Editing a nanobody against a Colletotrichum ABM domain-containing protein

The target, an ABM domain-containing protein from Colletotrichum (possibly one domain of it): MATVFQVTVHVHPRDVSRFLEASEPTIEKMKRESELMYFEMYQMHDSPGTIIWIEKWSEPVDWILKHQMTKDYYNDYFDATEPFYIKPRELKILSPLGPRYAYQKS

The starting nanobody, numbered sequentially along the chain: EVQLVESGGGLVQAGGSLRLSCAASGSISNALFVGWYRQAPGKQRVVVASILLRIYPRYSNSVKGRFTISRDNAKNTVYLQMNSLKPEDTAVYYCWLQDEDTNYYWGQGTQVTVSS

Co-folded model of the target and the binder:
Amino acid sequence: MATVFQVTVHVHPRDVSRFLEASEPTIEKMKRESELMYFEMYQMHDSPGTIIWIEKWSEPVDWILKHQMTKDYYNDYFDATEPFYIKPRELKILSPLGPRYAYQKS
Amino acid sequence: EVQLVESGGGLVQAGGSLRLSCAASGSISNALFVGWYRQAPGKQRVVVASILLRIYPRYSNSVKGRFTISRDNAKNTVYLQMNSLKPEDTAVYYCWLQDEDTNYYWGQGTQVTVSS
């Protein structure tokens, strides 16, 4: 039922702070969505211009594509962030394997 | 191992139309993204249009309402219909695909020149 998106973007290392700043309005809107269960962004250890994030949604992929990804604020995101991309973003769609293979310390 | 070959570029007057085609050497049915980028002289390659997960087209603001991306999985072909062309649309247009294993493939490009 739950769906995980792993997104990778590639920006010039000097643009990382500006890319993150440009992303903030959309991140704040996503955090208001009741279906978003988890979100975290990472910088790749040995490639500072490579930014990866995890979005966990309580809904299946078809719902996300039809109802979530059609929201107008994603257009604002792409307008603000795509000028920084040095190559196309990458998307991996993952399924949680269940609580046996999950752990988060409280 | 997917090869992409663009065609349909050329010289056209402003206000005119062109249709670009991108023939893939293999099946595109399971591609995560298919799309078009363009590169104007002296500028970096930027997105024009894409189809996410076979269904959801997205367009850059500069082309929205004028360009239409589509795909024909039976022909393993991606199209870009370009209407109301402007001199600012002059660029080399590249077809691009990300397969289900997240590998990238680019075509060699096709030149579009829009005269005023």
């Amino acid at each position: 039922m739950a769906t995980v998106f792993q997104v990778t973007v590639h920006v010039h290392p000097r643009d990382v702070s500006r890319f993150l700043e440009a992303s903030e309005p959309t991140i704040e809107k996503m955090k208001r969505e009741s279906e978003l269960m988890y979100f975290e962004m990472y910088q790749m250890h040995d490639s500072p211009g490579t930014i990866i994030w995890i979005e966990k949604w309580s809904e299946p992929v078809d719902w996300i594509l039809k109802h979530q990804m059609t929201k107008d604020y994603y257009n604002d995101y792409f307008d603000a962030t795509e000028p920084f991309y040095i190559k196309p973003r990458e998307l991996k769609i993952l399924s949680p394997l269940g609580p046996r293979y999950a752990y988060q310390k409280s | 191992e997917v090869q992409l070959v663009e065609s349909g570029g050329g010289l056209v007057q402003a206000g005119g139309s062109l249709r670009l085609s991108c023939a893939a050497s293999g099946s595109i049915s399971n591609a995560l993204f298919v799309g078009w980028y363009r590169q104007a002289p002296g500028k970096q390659r930027v997105v024009v249009a894409s189809i996410l997960l076979r269904i959801y087209p997205r367009y850059s603001n500069s082309v929205k309402g004028r360009f239409t991306i589509s795909r024909d999985n039976a022909k393993n072909t991606v199209y870009l219909q370009m209407n109301s062309l402007k001199p600012e649309d002059t660029a080399v247009y590249y077809c691009w695909l990300q397969d289900e294993d997240t590998n990238y493939y680019w075509g060699q490009g096709t030149q579009v020149t829009v005269s005023s």

All structures and effects described here come from a computational model, so they are plausible predictions that no measurement has verified.

1. Is binding lost with L52R? Yes, predicted binding declines. The binder's L52, in CDR2, rests against the target's L65 and M69, and the arginine variant cannot be placed reliably. A charged side chain probably suits this greasy patch poorly. The starting design remains the incumbent.

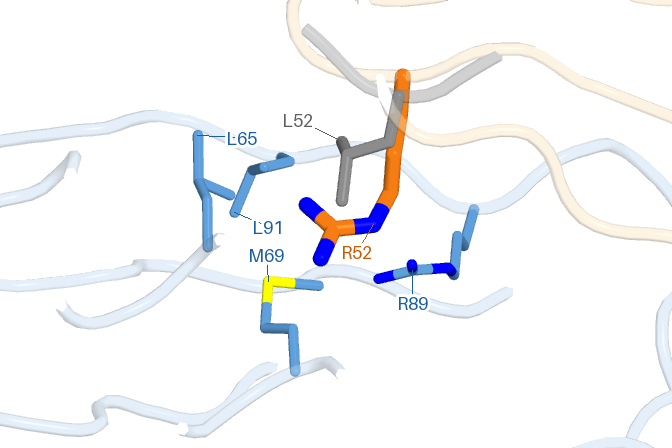
L52R laid onto the earlier pose, with the old side chain gray, the new one orange and the target's L65, M69, R89 and L91 blue. Only one of the repeated predictions is pictured each time, with dashes for its possible hydrogen bonds; the discussion ignores those that don't recur across predictions.

2. Might the R58S/Q98K variant be expected to bind more poorly? Yes, poorer binding is expected. R58, in CDR2, lies against the target's Y74 and F78 and hydrogen bonds to N75, while Q98, in CDR3, only grazes target residues 89 to 91. The variant's pose is uncertain. Serine lacks arginine's reach, and lysine brings positive charge near the target's R89, so either edit could be responsible.

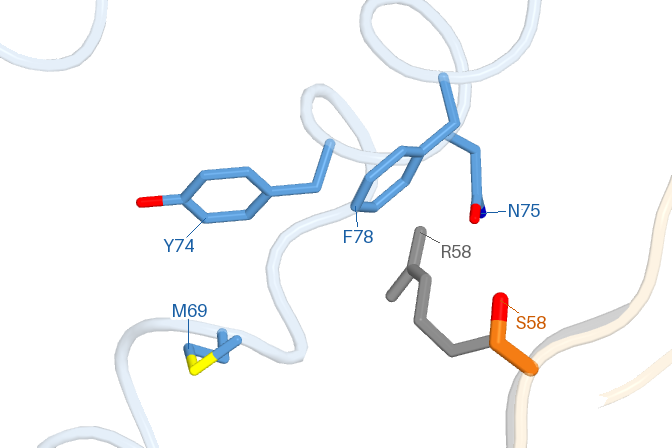
R58S laid onto the earlier pose, beside the target's M69, Y74, N75 and F78.

3. Is Y56W/W96V favourable or unfavourable for binding? Unfavourable, the model predicts. Y56, in CDR2, touches the target's L65, K66 and T70 and hydrogen bonds to the K66 backbone; W96, in CDR3, covers the target's P88. No dependable pose emerges. Tryptophan lacks tyrosine's hydroxyl and valine offers the proline no ring to lie against, but the two effects cannot be separated.

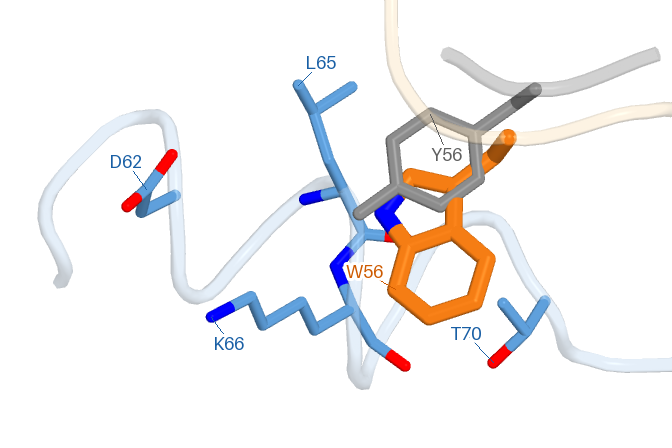
Y56W beside the target's D62, L65, K66 and T70.

4. Does binding get worse or better with Y56T? Most likely neither, going by the prediction. Threonine keeps a hydroxyl but gives up the ring that lies along the target's L65, K66 and T70. The variant has no trustworthy pose, so contacts cannot explain the tie, and the incumbent stays.

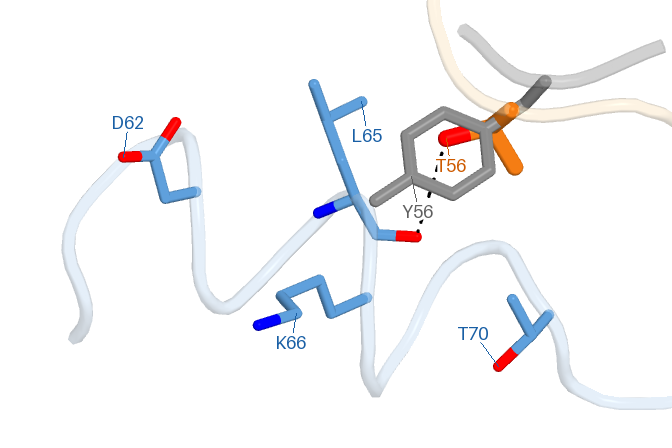
Y56T near the target's D62, L65, K66 and T70.

5. Does Y56S/Y104K cost us anything in binding? Yes, binding is predicted to fall. The binder loses two rings, one at the target's L65, K66 and T70 and one, in CDR3, against the target's E90. Lysine might in principle pair with that glutamate, but the model settles on no pose that could show it. Neither edit can be blamed individually.

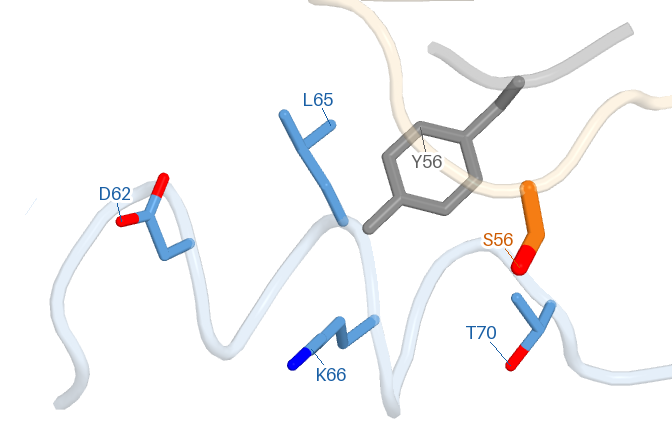
Y56S with the target's D62, L65, K66 and T70.

6. Is binding lost with L52Y/L53R? Yes, it declines in the model. These neighbouring CDR2 leucines both touch the target's L65, with L52 also reaching M69 and L53 reaching I93. The variant's placement is unreliable. Added bulk at one position, a charge at the other, or both may spoil the hydrophobic fit.

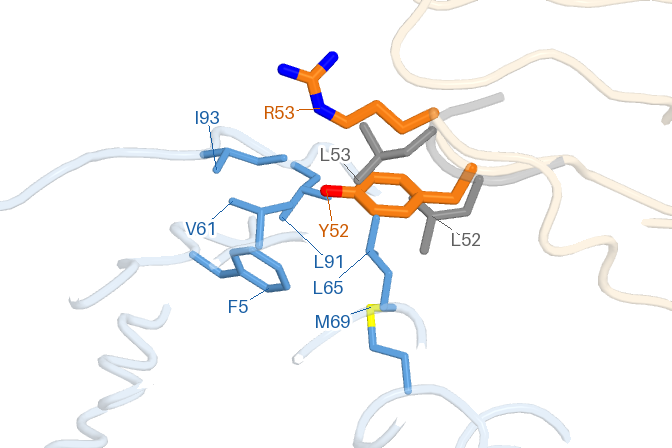
L52Y/L53R laid onto the earlier pose, among the target's F5, V61, L65, M69, L91 and I93.

7. Might the T102N variant be expected to bind more poorly? No; it should bind far better, and it becomes the incumbent. In CDR3, threonine leans on the target's K92, whereas asparagine lies against E90 and hydrogen bonds to the L91 backbone. The binder's Q98 also gains a bond to the target's R89 backbone and its L32 meets L91, although its Y37 leaves P88. The amide seems well suited to the exposed backbone of this target strand and may steady the surrounding contacts.

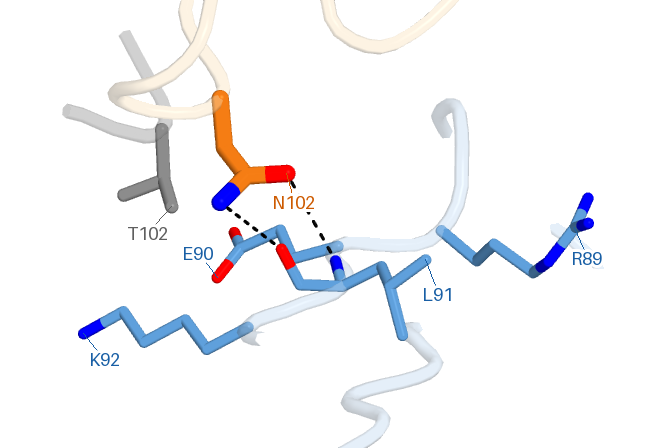
T102N alongside the target's R89, E90, L91 and K92.

8. Is F33E favourable or unfavourable for binding? Strongly unfavourable, as modelled. In the incumbent, F33 of CDR1 rests on the target's R89, and glutamate turns that contact into a salt bridge. The binder's L53 gains the target's L91, but L52 loses L65 and L91, and W96 loses P88. The charge pair apparently cannot repay the lost hydrophobic packing.

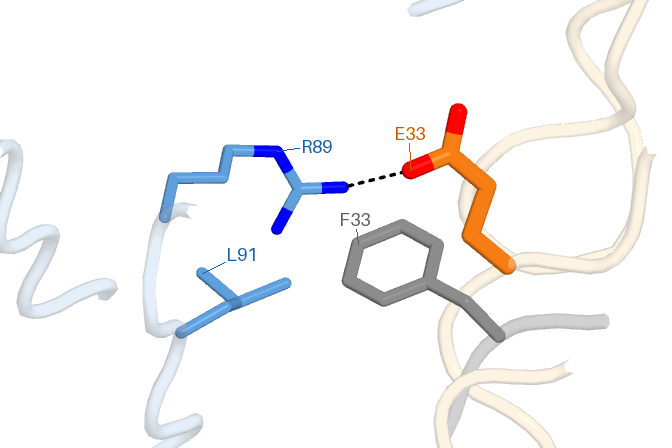
F33E next to the target's R89 and L91.

9. Does binding get worse or better with L53P? Much worse, the prediction suggests. The binder's leucine fits against the target's L65 and I93, and with proline no convincing pose is found. Proline has less reach and restricts the backbone, so it may both remove the contact and distort CDR2.

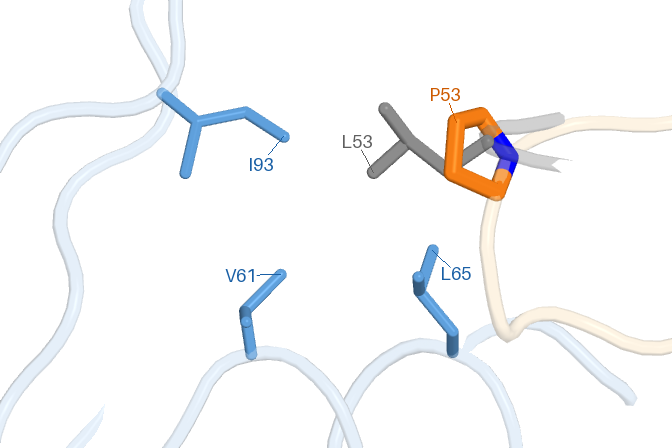
L53P laid onto the earlier pose, near the target's V61, L65 and I93.

10. Does Q98Y cost us anything in binding? Yes, a large loss is predicted. Glutamine hydrogen bonds to the target's R89 backbone; tyrosine instead bonds to the L91 backbone and presses against E90 and L91. The binder shifts, gaining contacts that include a salt bridge from its K64 to the target's D79. However, its L32 and L52 both leave L91, and L52 also leaves L65. The ring seems to win its place at the expense of these leucines.

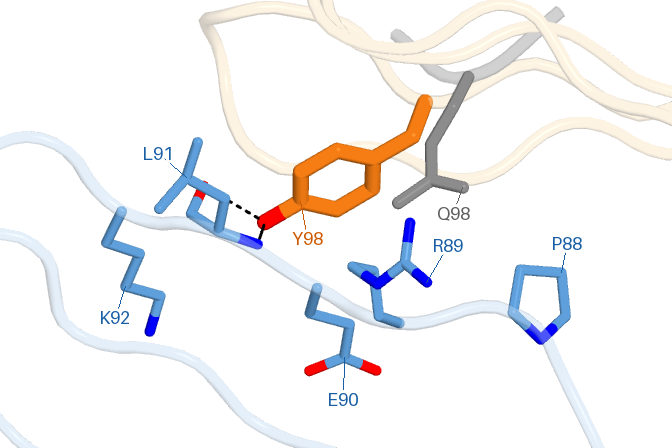
Q98Y along the target's P88, R89, E90, L91 and K92.

11. Is binding lost with F33I? Yes, predicted binding drops sharply. Where phenylalanine lies against the target's R89, isoleucine merely brushes L91. The pose moves: the binder's L32 slides from L91 to I93 and Q98 bonds to the L91 backbone, while L52 again loses L65 and L91. Taken with step 8, this suggests that position 33 needs the broad ring, and that hydrophobicity alone is insufficient.

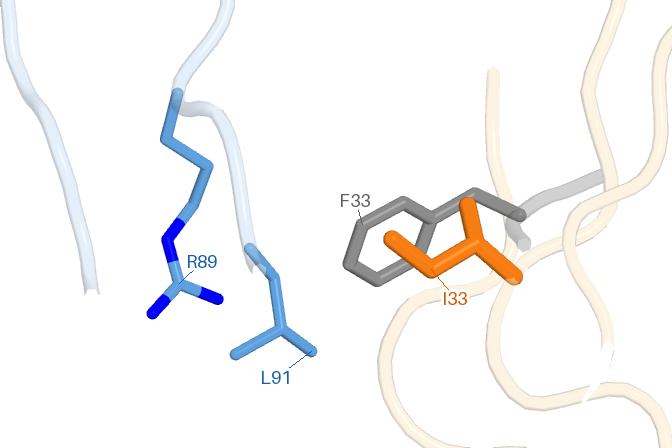
F33I beside the target's R89 and L91.

12. Might the L53M variant be expected to bind more poorly? No; binding should be similar. Methionine touches the target's L65 and I93 just as leucine does, so a flexible hydrophobic side chain of similar size appears to be tolerated. With nothing gained, the incumbent keeps its leucine.

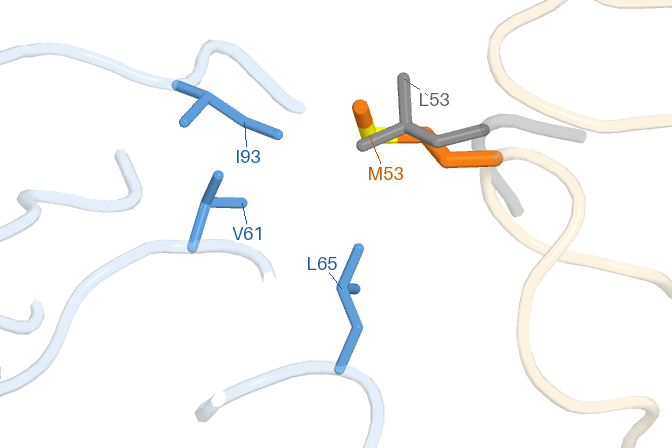
L53M with the target's V61, L65 and I93.

13. Is L52G favourable or unfavourable for binding? Very unfavourable, by the model's estimate. The incumbent's L52 spans the target's L65 and L91, linking a helix to a strand. Glycine has no side chain to fill that space, and the pose becomes uncertain. Together with the arginine result, this points to a need for nonpolar bulk here.

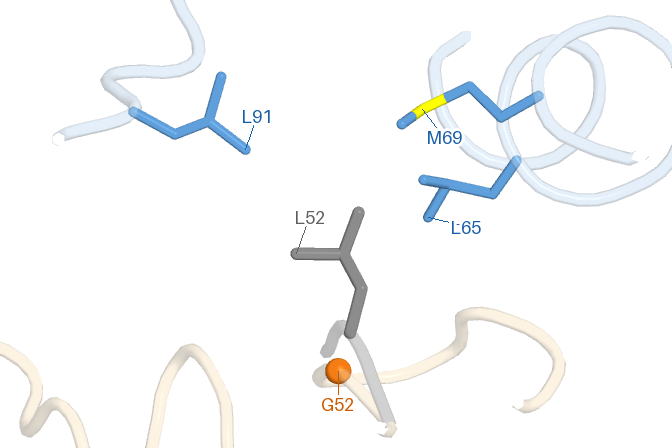
L52G laid onto the earlier pose, facing the target's L65, M69 and L91.

14. Does binding get worse or better with L53H/Y104F? Much worse, according to the prediction. Histidine at 53 keeps the target's L65 but loses I93, and phenylalanine at 104 keeps the target's P88 but loses the tyrosine's contact with K87. A polar ring may suit the hydrophobic patch poorly, and the missing hydroxyl may matter too; the pair does not show which counts more.

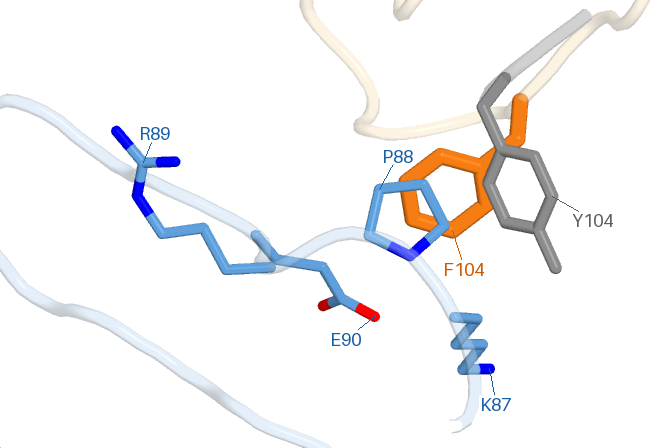
Y104F near the target's K87, P88, R89 and E90.

15. Does Y104T cost us anything in binding? Yes, the predicted cost is large. Tyrosine lies against the target's K87 and P88, whereas threonine makes no lasting contact. The binder's Y37 regains P88, but its L52 loses L91. The short, branched side chain probably fails to reach the target's loop.

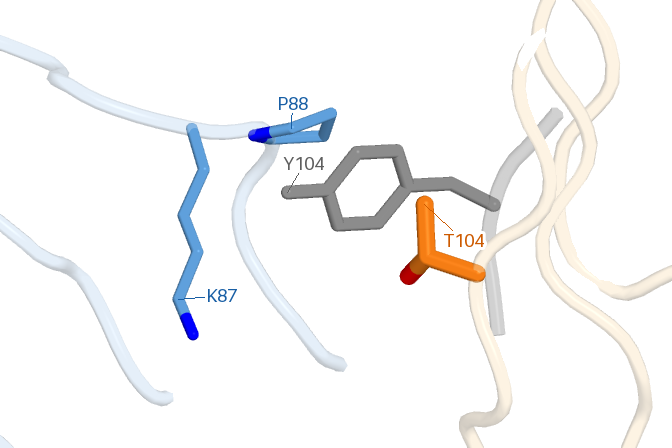
Y104T opposite the target's K87 and P88.

16. Is binding lost with Y56T, now that N102 is present? No, the model predicts a gain, and this variant becomes the incumbent. Tyrosine by now touches only the target's K66. Threonine hydrogen bonds to the L65 backbone and nestles against M69, while the binder's I55 picks up K66. The smaller residue may let CDR2 sit more snugly at the end of the helix. The same edit is neutral in step 4, so its value seems to depend on the rest of the interface.

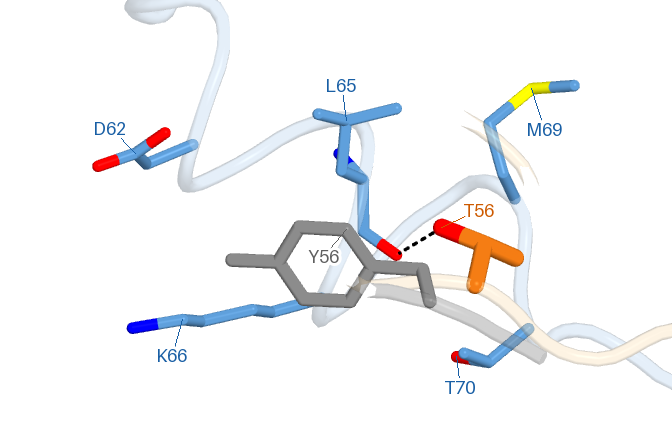
Y56T among the target's D62, L65, K66, M69 and T70.

17. Might F33E, made on this incumbent, be expected to bind more poorly? Yes, poorer binding is expected, though the drop is smaller than in step 8. Glutamate again replaces the ring's contact with a salt bridge to the target's R89. The binder's L52 loses L91, and its framework V47 loses the target's E82. Once more, the charge pair seems a poor trade for packing.

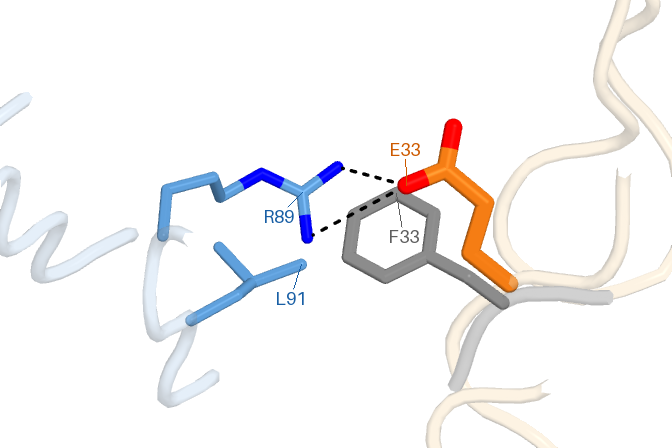
F33E facing the target's R89 and L91.

18. Is I55F favourable or unfavourable for binding? Markedly unfavourable in the prediction. I55, in CDR2, sits against L65 and K66 on the target's helix, and the phenylalanine variant has no reliable placement. The larger, rigid ring may not fit there, although no contacts are available to confirm this.

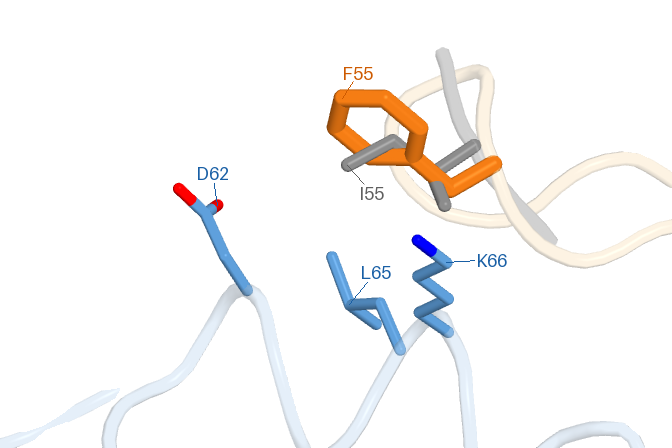
I55F beside the target's D62, L65 and K66.

19. Does binding get worse or better with E100R/Y104N? Better, the model suggests, and both edits pass into the incumbent. In CDR3, E100 has no stable contact, whereas R100 hydrogen bonds through its backbone to the target's K92, and the binder's N102 gains a bond to K92 as well. Asparagine at 104 lets go of the target's K87 but, unlike threonine, still touches P88. CDR3 may now lie better along the strand, though neither edit can take sole credit, and the contacts show no role for arginine's charge.

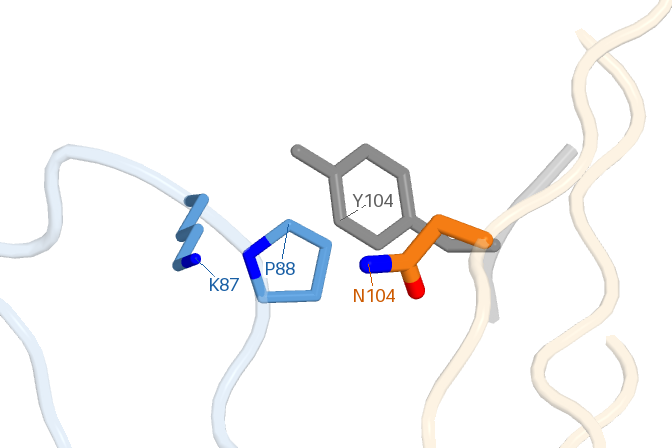
Y104N next to the target's K87 and P88.

The best design overall carries Y56T/E100R/T102N/Y104N. It has a confidently modelled interface and is predicted to bind far better than the starting nanobody.

Its sequence: EVQLVESGGGLVQAGGSLRLSCAASGSISNALFVGWYRQAPGKQRVVVASILLRITPRYSNSVKGRFTISRDNAKNTVYLQMNSLKPEDTAVYYCWLQDRDNNNYWGQGTQVTVSS

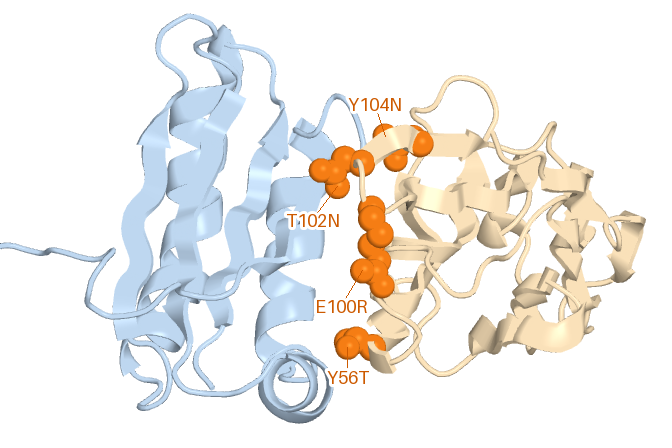
The whole final complex, with the target pale blue, the binder pale orange and the side chains that differ from the start as orange spheres.

What does this target want from a binder? The predictions favour hydrophobic cover over its L65, M69 and L91. That means leucine at binder position 52, leucine or methionine at 53, isoleucine at 55, and phenylalanine at 33, against the target's R89 and L91. They also favour polar side chains that reach the target's backbone: glutamine at 98 for R89, asparagine at 102 for L91 and, with that asparagine present, threonine at 56 for L65.

Around these, the favoured design keeps R58 against the target's Y74, N75 and F78, framework V47 and N61 at the target's E82 and D79, and W96 and W106 over its P88, though none of these is tested alone. Position 104 appears to need contact with P88, from tyrosine or, alongside R100, asparagine.

The predictions argue against arginine or glycine at 52, proline at 53, large rings at 55 or 98, threonine at 104, and glutamate or isoleucine at 33. Where an edit adds a salt bridge but pulls the binder's L52 off the target's L91, predicted binding suffers.